Nanobody variants against a staphylococcal EIIA protein

The target is the PTS system glucose-specific EIIA component of Staphylococcus aureus.

Target sequence: MFKKLFGKGKEVQKDIAIYAPLTGEFVKIEDIPDPVFAQKMMGEGFGINPTEGEVVSPIAGRVDNVFPTKHAIGLKADNGLELLVHIGLDTVQLDGEGFEVLVSSGDEVNVGDPLVRFNLEYINNNAKSVISPIIITNTDQAASINIYDENAVIKGETKVIDVTMN

Starting nanobody, numbered sequentially along the chain: QWQLVESGGGLVQAGGSLRLSCTASGFTIRNAIMGWYRQTAGNEREWVAAINRGGKTAYADSVKGRFTISRDNAKNTVYLQMNSLKPEDTAVYYCAARGVFEDFTTGRYTYWGQGTPVTVSS

In silico complex, binder last:
């Protein structure tokens, strides 16, 4: 990508890769044990069954929102891609217990930057599931979404989705 | 203070119809994913239907073709039209609003109503 290095605003970066934000087992979206996620009511995406308690940024972009209950983070890329990283299922009911947020709304982040640490055992014992959805929330603004069927993923390293924005 | 209030439940003969309503106060449903769940005694709540902000709908297999979810954002209300009711549809029906990433002021992921009982007699 080396067209027009001197152009104002640079070339439009319509293509973006989404990397795994957690280390663990890849879960197809339809296999997430929550019908709203599994039926893609929030958008296209995938899940991870994590083996470690650290979330890193899946994209280069900006922290759009840190939920008050710390269980989910919204991210936005420069090309308009919007992501939700949701840690576990029914974890909003934990009211912030077991989570340590490392970023604030408005922070710029790169792939692999730590966002949230969480107590994996605590969530496993006190919530419905540790399976964590990663959702493109503005799917209707994407021209194409290609999700790669992985077996195991490594946070900040495994590419899972290629997106081309409209 | 937010609230979801269901209405329209009651007793109906098998093969009959009911229309449930759920009205929100204290927040707008415009950007929420709205849903219906049901629960029989001694069991966990079962998902029934959902509708997203763009109007896409999804249904549990057990109700597909018989139930229709719809929303009226101007009235801050979601509906469940239940046709061809069966005795196994007997349950307490709960409205739910799933948290919205575009409305950060609430911060809540799921809001629940109090429930409205539905009994389908044979």
């Amino acid at each position: 990508m080396f067209k027009k290095l001197f152009g104002k605003g640079k070339e439009v970066q319509k293509d973006i890769a989404i990397y795994a934000p957690l280390t663990g087992e890849f879960v197809k979206i339809e296999d997430i044990p929550d019908p709203v996620f599994a039926q893609k009511m929030m958008g296209e995406g995938f899940g991870i069954n994590p083996t470690e308690g650290e979330v890193v940024s899946p994209i280069a972009g900006r922290v759009d929102n840190v939920f008050p209950t710390k269980h989910a983070i919204g991210l936005k890329a420069d090309n308009g891609l919007e992501l939700l990283v949701h840690i576990g299922l029914d974890t909003v009911q934990l009211d912030g217990e077991g989570f340590e947020v490392l970023v604030s709304s408005g922070d710029e982040v790169n792939v692999g930057d730590p966002l949230v640490r969480f107590n994996l055992e605590y969530i496993n014992n006190n919530a419905k599931s540790v399976i964590s959805p990663i959702i493109i929330t503005n799917t209707d603004q994407a021209a194409s979404i290609n999700i790669y069927d992985e077996n195991a993923v490594i946070k900040g390293e495994t590419k899972v989705i290629d997106v081309t924005m409209n | 203070q937010w609230q979801l209030v269901e209405s329209g439940g009651g007793l109906v003969q098998a093969g009959g119809s009911l229309r449930l309503s759920c009205t929100a106060s204290g927040f707008t449903i415009r950007n929420a994913i709205m849903g219906w769940y049901r629960q029989t005694a001694g069991n966990e709540r079962e998902w029934v239907a959902a509708i997203n902000r763009g109007g896409k709908t999804a249904y549990a297999d057990s109700v597909k073709g018989r139930f229709t979810i719809s929303r009226d954002n101007a009235k801050n209300t979601v509906y469940l039209q239940m046709n061809s009711l069966k005795p196994e549809d007997t349950a307490v029906y709960y409205c739910a609003a799933r948290g919205v990433f575009e409305d950060f002021t609430t911060g809540r992921y799921t809001y629940w109503g109090q429930g409205t009982p539905v009994t389908v007699s044979s």

All structures and effects on binding here are computed, and none has been measured.

The first mutant, A58S/R98F/Y109Q, leaves predicted binding about level, so the start remains the working design. In CDR3, F98 keeps target V36 but loses arginine's salt bridge to D34, and Q109 gives up tyrosine's packing on target M42, H86 and V92. New polar contacts may compensate: binder S58 hydrogen-bonds to target Q39, and binder R53 pairs with target D140.

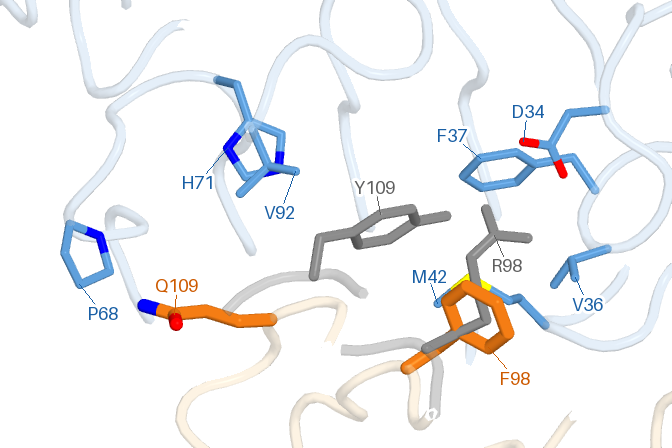
Y109Q and R98F, with old side chains gray, new ones orange, and target residues including D34, V36 and M42 blue. Here and below, any dashes link polar atoms that lie close in one sampled model; the discussion ignores those that don't recur across predictions.

A50V/I51W/F104T brings a large predicted loss and is dropped. Beforehand, binder A50 rests on target M41, binder I51 grazes it, and binder F104 meets target N65. The mutant cannot be placed reliably on the target, so its contacts cannot tell us which change does the damage.

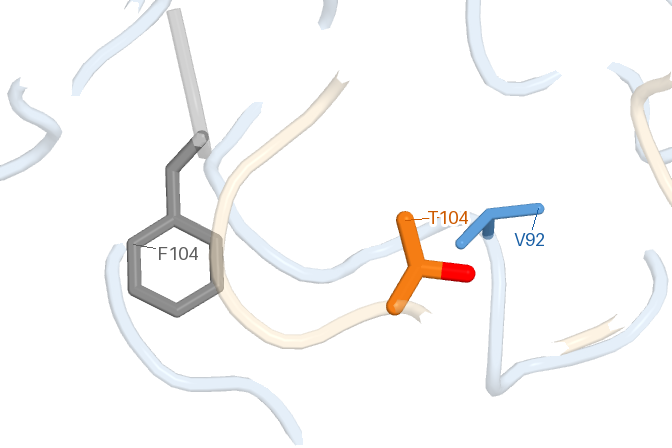
F104T near target V92, with the old binder laid onto the new pose.

A32L/F101D/Y109F gives a predicted loss and is also set aside. Binder A32 has no stable partner, whereas F101 lies against target T137, and Y109 against target M42, H86 and V92. Putting a charge in place of a packed ring could be costly, but the new pose is too uncertain to establish that.

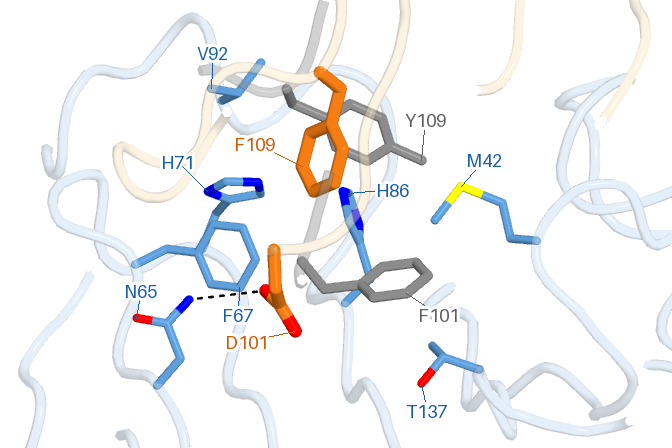
Y109F and F101D among target M42, H86, V92 and T137.

A50G, in CDR2, yields a predicted gain and enters the working design. Alanine's methyl group packs against target M41, while glycine hardly reaches it. The gain belongs to this single change, although the diminished contact does not explain it.

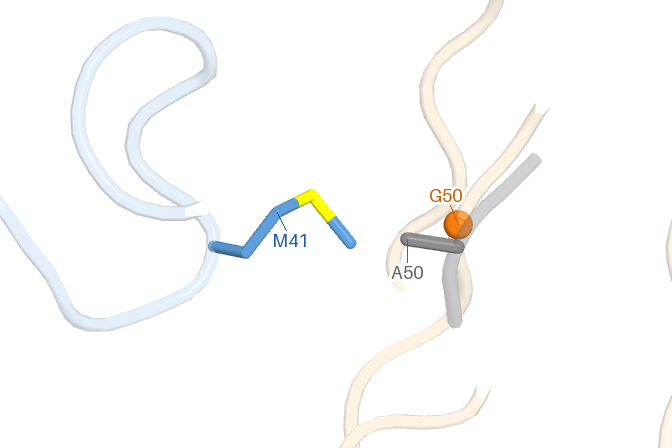
A50G beside target M41.

With F104K/G107N/Y109L, predicted binding hardly moves, and the working design stands. In a shifted pose, K104 trades packing on target F67 for a salt bridge to D64, N107 hydrogen-bonds to target N65, and L109 lies against target F67 and H71. Binder N52, however, loses its hydrogen bond to the backbone of target M41. New polar contacts need not add up to an improvement, since each partner must shed water to form them.

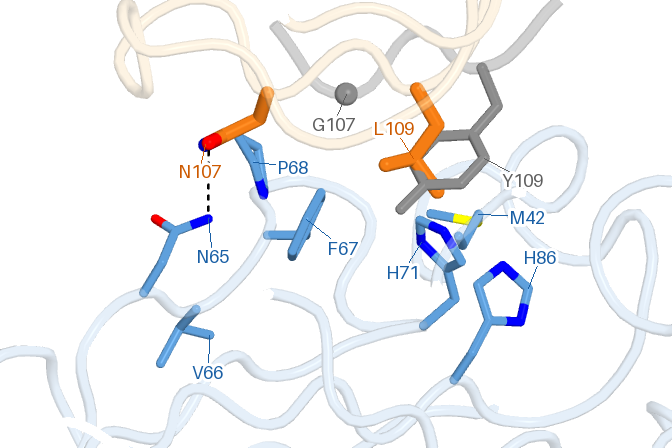
Y109L and G107N with target N65, F67, P68 and H71.

T57I/Y109S produces a predicted gain, and both changes are kept. I57 loses threonine's glancing contact with target M41, and S109 leaves target F67 and only brushes V92. Meanwhile, binder K56 settles against target K40 and M41. That added packing may account for the gain, but neither change can be credited alone.

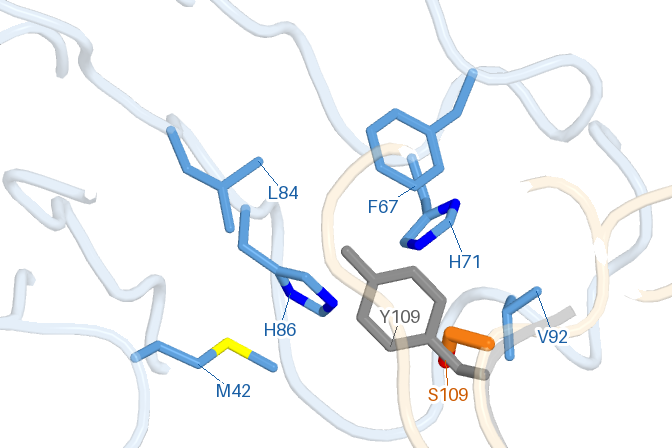
Y109S with target M42, F67, H86 and V92.

V100F/T105I/R108Y is a predicted gain and becomes the working design. Positions 100 and 105 make no lasting target contact before or after. Where R108 only skims target V92, Y108 nestles against target M42, F67, L84 and H86 as the pose shifts. An aromatic ring suits this largely nonpolar patch, making it the likeliest contributor.

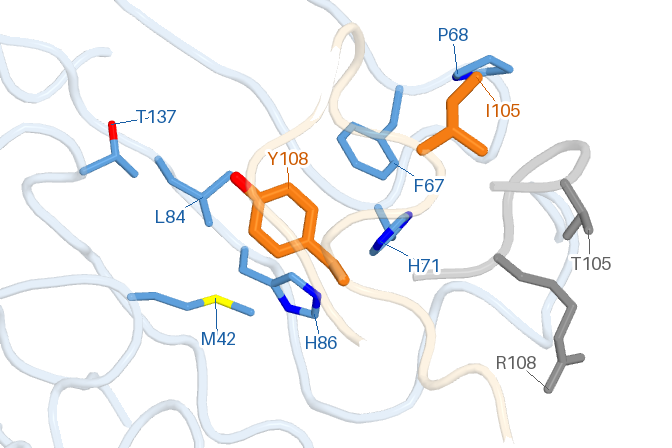
R108Y and T105I with target M42, F67, L84 and H86, the old binder laid onto the new pose.

A predicted loss follows from R98H/F104I, which is not kept. H98 still touches target V36, but the shorter, mostly neutral side chain loses the D34 salt bridge and M42 contact. I104 loses phenylalanine's hold on target N65 and F67. The pose also moves, and either change could be responsible.

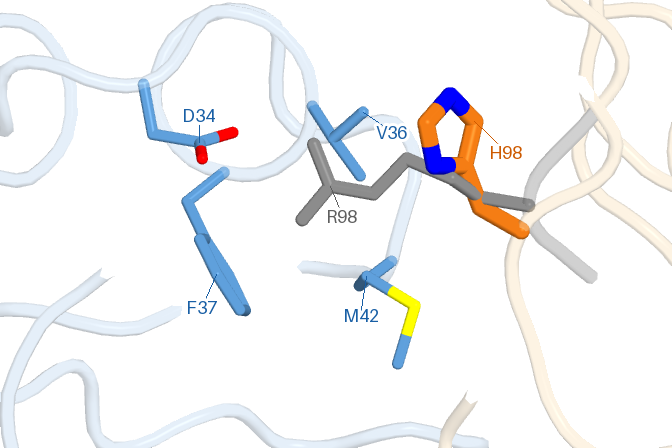
R98H beside target D34, V36, F37 and M42.

I51Y/F104W makes little predicted difference and is not adopted. Y51, like isoleucine, only grazes target M41, while W104 rests on target P68 instead of N65 and F67. This edge of the site appears to accept a different aromatic ring without rewarding it.

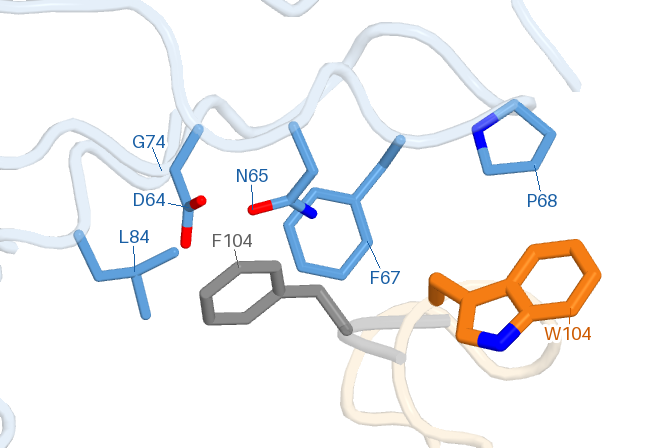
F104W with target N65, F67 and P68.

I105T/Y108R results in a predicted loss, so I105 and Y108 stay. Position 105 has no steady partner either way, but R108 abandons target M42, F67, L84 and H86 for faint contact with V92 and Q93. In the altered pose, binder E102 hydrogen-bonds to target H71 and H86, apparently without making up the difference. This supports nonpolar packing at 108, though it does not separate the two changes.

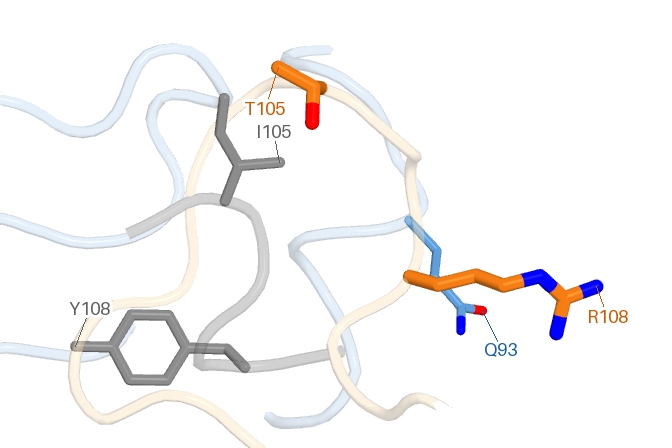
Y108R and I105T near target Q93, with the old binder laid onto the new pose.

For R98H/F104H, the outcome is a predicted loss, and the working design is unchanged. H98 again lacks the bridge to target D34, and H104 leaves target N65 and F67, scarcely reaching P68. Binder F100 takes over target F67 and L84 from binder Y108. The missing charge pair is a plausible cause, but position 104 has again changed alongside it.

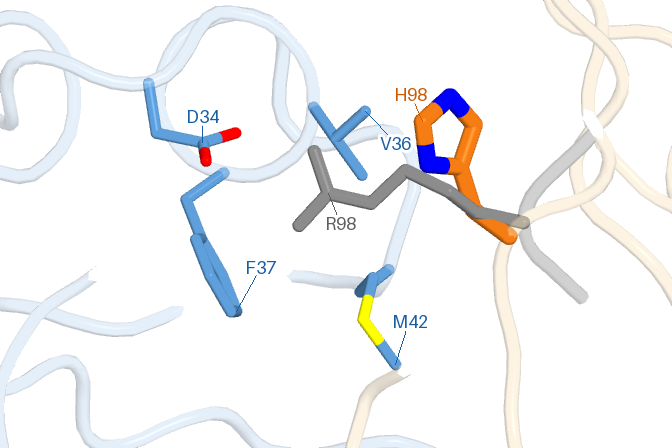
R98H with target D34, V36, F37 and M42.

K56Q/Y108F also comes out as a predicted loss and is discarded. F108 reaches the same target residues as tyrosine, whereas Q56 largely withdraws from target K40 and M41. Binder R98 also loses target M42. The contacts point toward lysine's long side chain being useful at 56, although a role for the tyrosine hydroxyl cannot be excluded.

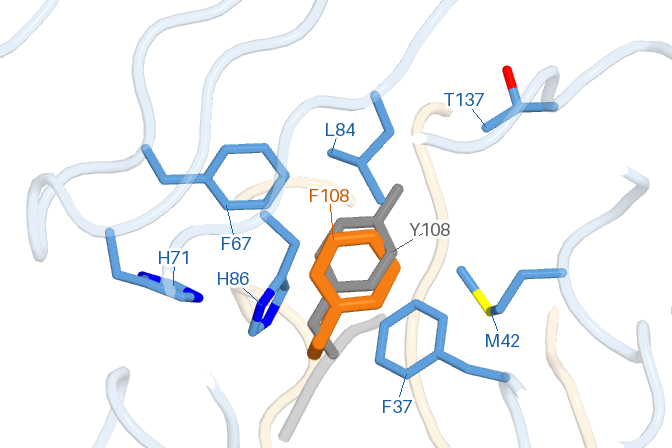
Y108F among target M42, F67, L84 and H86.

K56F/R98Y incurs a predicted loss and is not carried forward. F56 keeps target M41 but loses K40, and Y98 keeps target V36 but loses D34 and M42. As the pose shifts, binder Y108 comes away from target M42 and F67. Aromatic rings seem poor substitutes for these two long, positive side chains here, though the level result of the earlier mutant containing R98F suggests that losing the salt bridge can sometimes be offset.

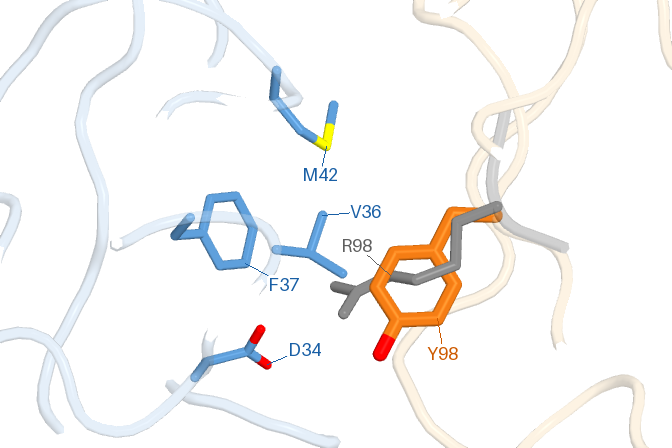
R98Y beside target D34, V36, F37 and M42.

Y108L/S109W is predicted to bind about as well as the working design, which is retained. L108 covers target M42, F67, L84 and H86 just as tyrosine does, and W109, like serine, lies on target V92. Binder F100 also picks up target F67, L84 and T137. In this setting, the patch seems to need nonpolar bulk at 108 more than a ring as such.

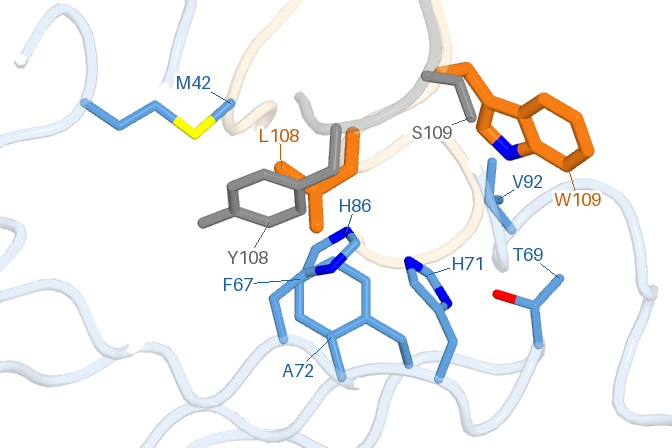
Y108L and S109W with target M42, F67, H86 and V92.

I33V/G50L/G107Y delivers a predicted gain, and all three changes are kept. In CDR1, V33 preserves isoleucine's contacts with target V36, M41 and M42. L50 spreads across target P35, V36, Q39 and M41, where glycine offered almost nothing, and Y107 adds packing on target F67 and P68. Both larger side chains plausibly help by burying nonpolar surface. Still, glycine earlier outperformed alanine at 50, so size alone is no rule there.

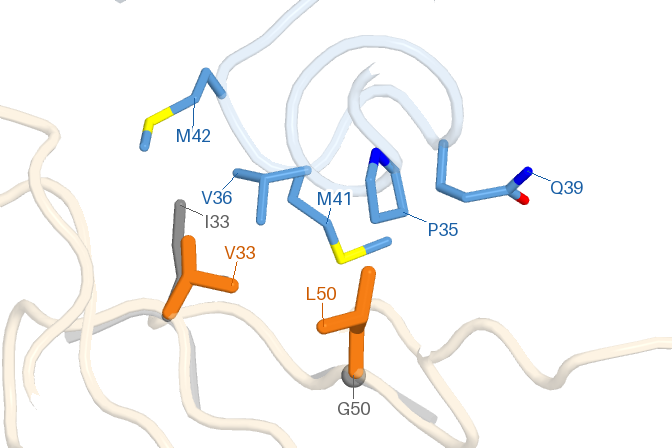
I33V and G50L with target P35, V36, Q39, M41 and M42.

This mutant is the best design overall, with a large predicted gain over the start and a confidently modelled interface. It carries I33V/A50L/T57I/V100F/T105I/G107Y/R108Y/Y109S.

Final sequence: QWQLVESGGGLVQAGGSLRLSCTASGFTIRNAVMGWYRQTAGNEREWVALINRGGKIAYADSVKGRFTISRDNAKNTVYLQMNSLKPEDTAVYYCAARGFFEDFITYYSTYWGQGTPVTVSS

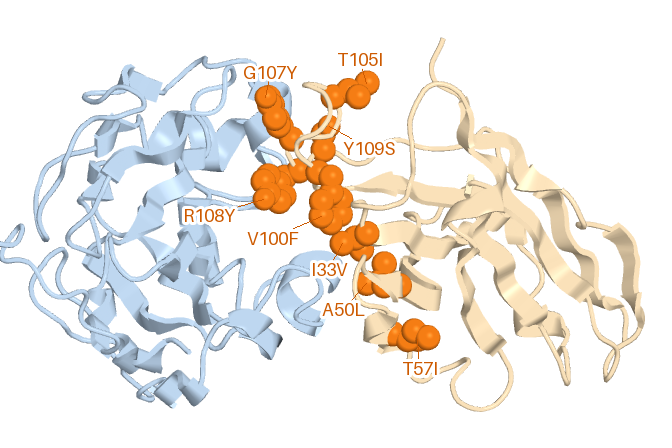
The whole final complex, with the target pale blue, the binder pale orange, and side chains that differ from the start as orange spheres.

The predictions favor a binder that covers two neighboring, largely nonpolar patches. Around target P35, V36, Q39 and M41, they favor aliphatic side chains at binder 33 and 50, here valine and leucine, supported by framework W47 and small A58. On the other patch, they favor a sizeable hydrophobic residue at binder 108, tyrosine or possibly leucine, against target M42, F67, L84 and H86. Aromatic binder residues at 101, 104 and 107 cover target F67 and P68.

Around this packing, the favored design keeps binder R98 paired with target D34, binder N52 hydrogen-bonded to the backbone of target M41, and binder K56 lying along target K40 and M41. Serine suffices at binder 109. The predictions argue against arginine at 108, against replacing K56 or R98 without compensation, and against assuming that extra polar contacts bring a gain. Most of these preferences come from changes made together, so they are best supported in those combinations.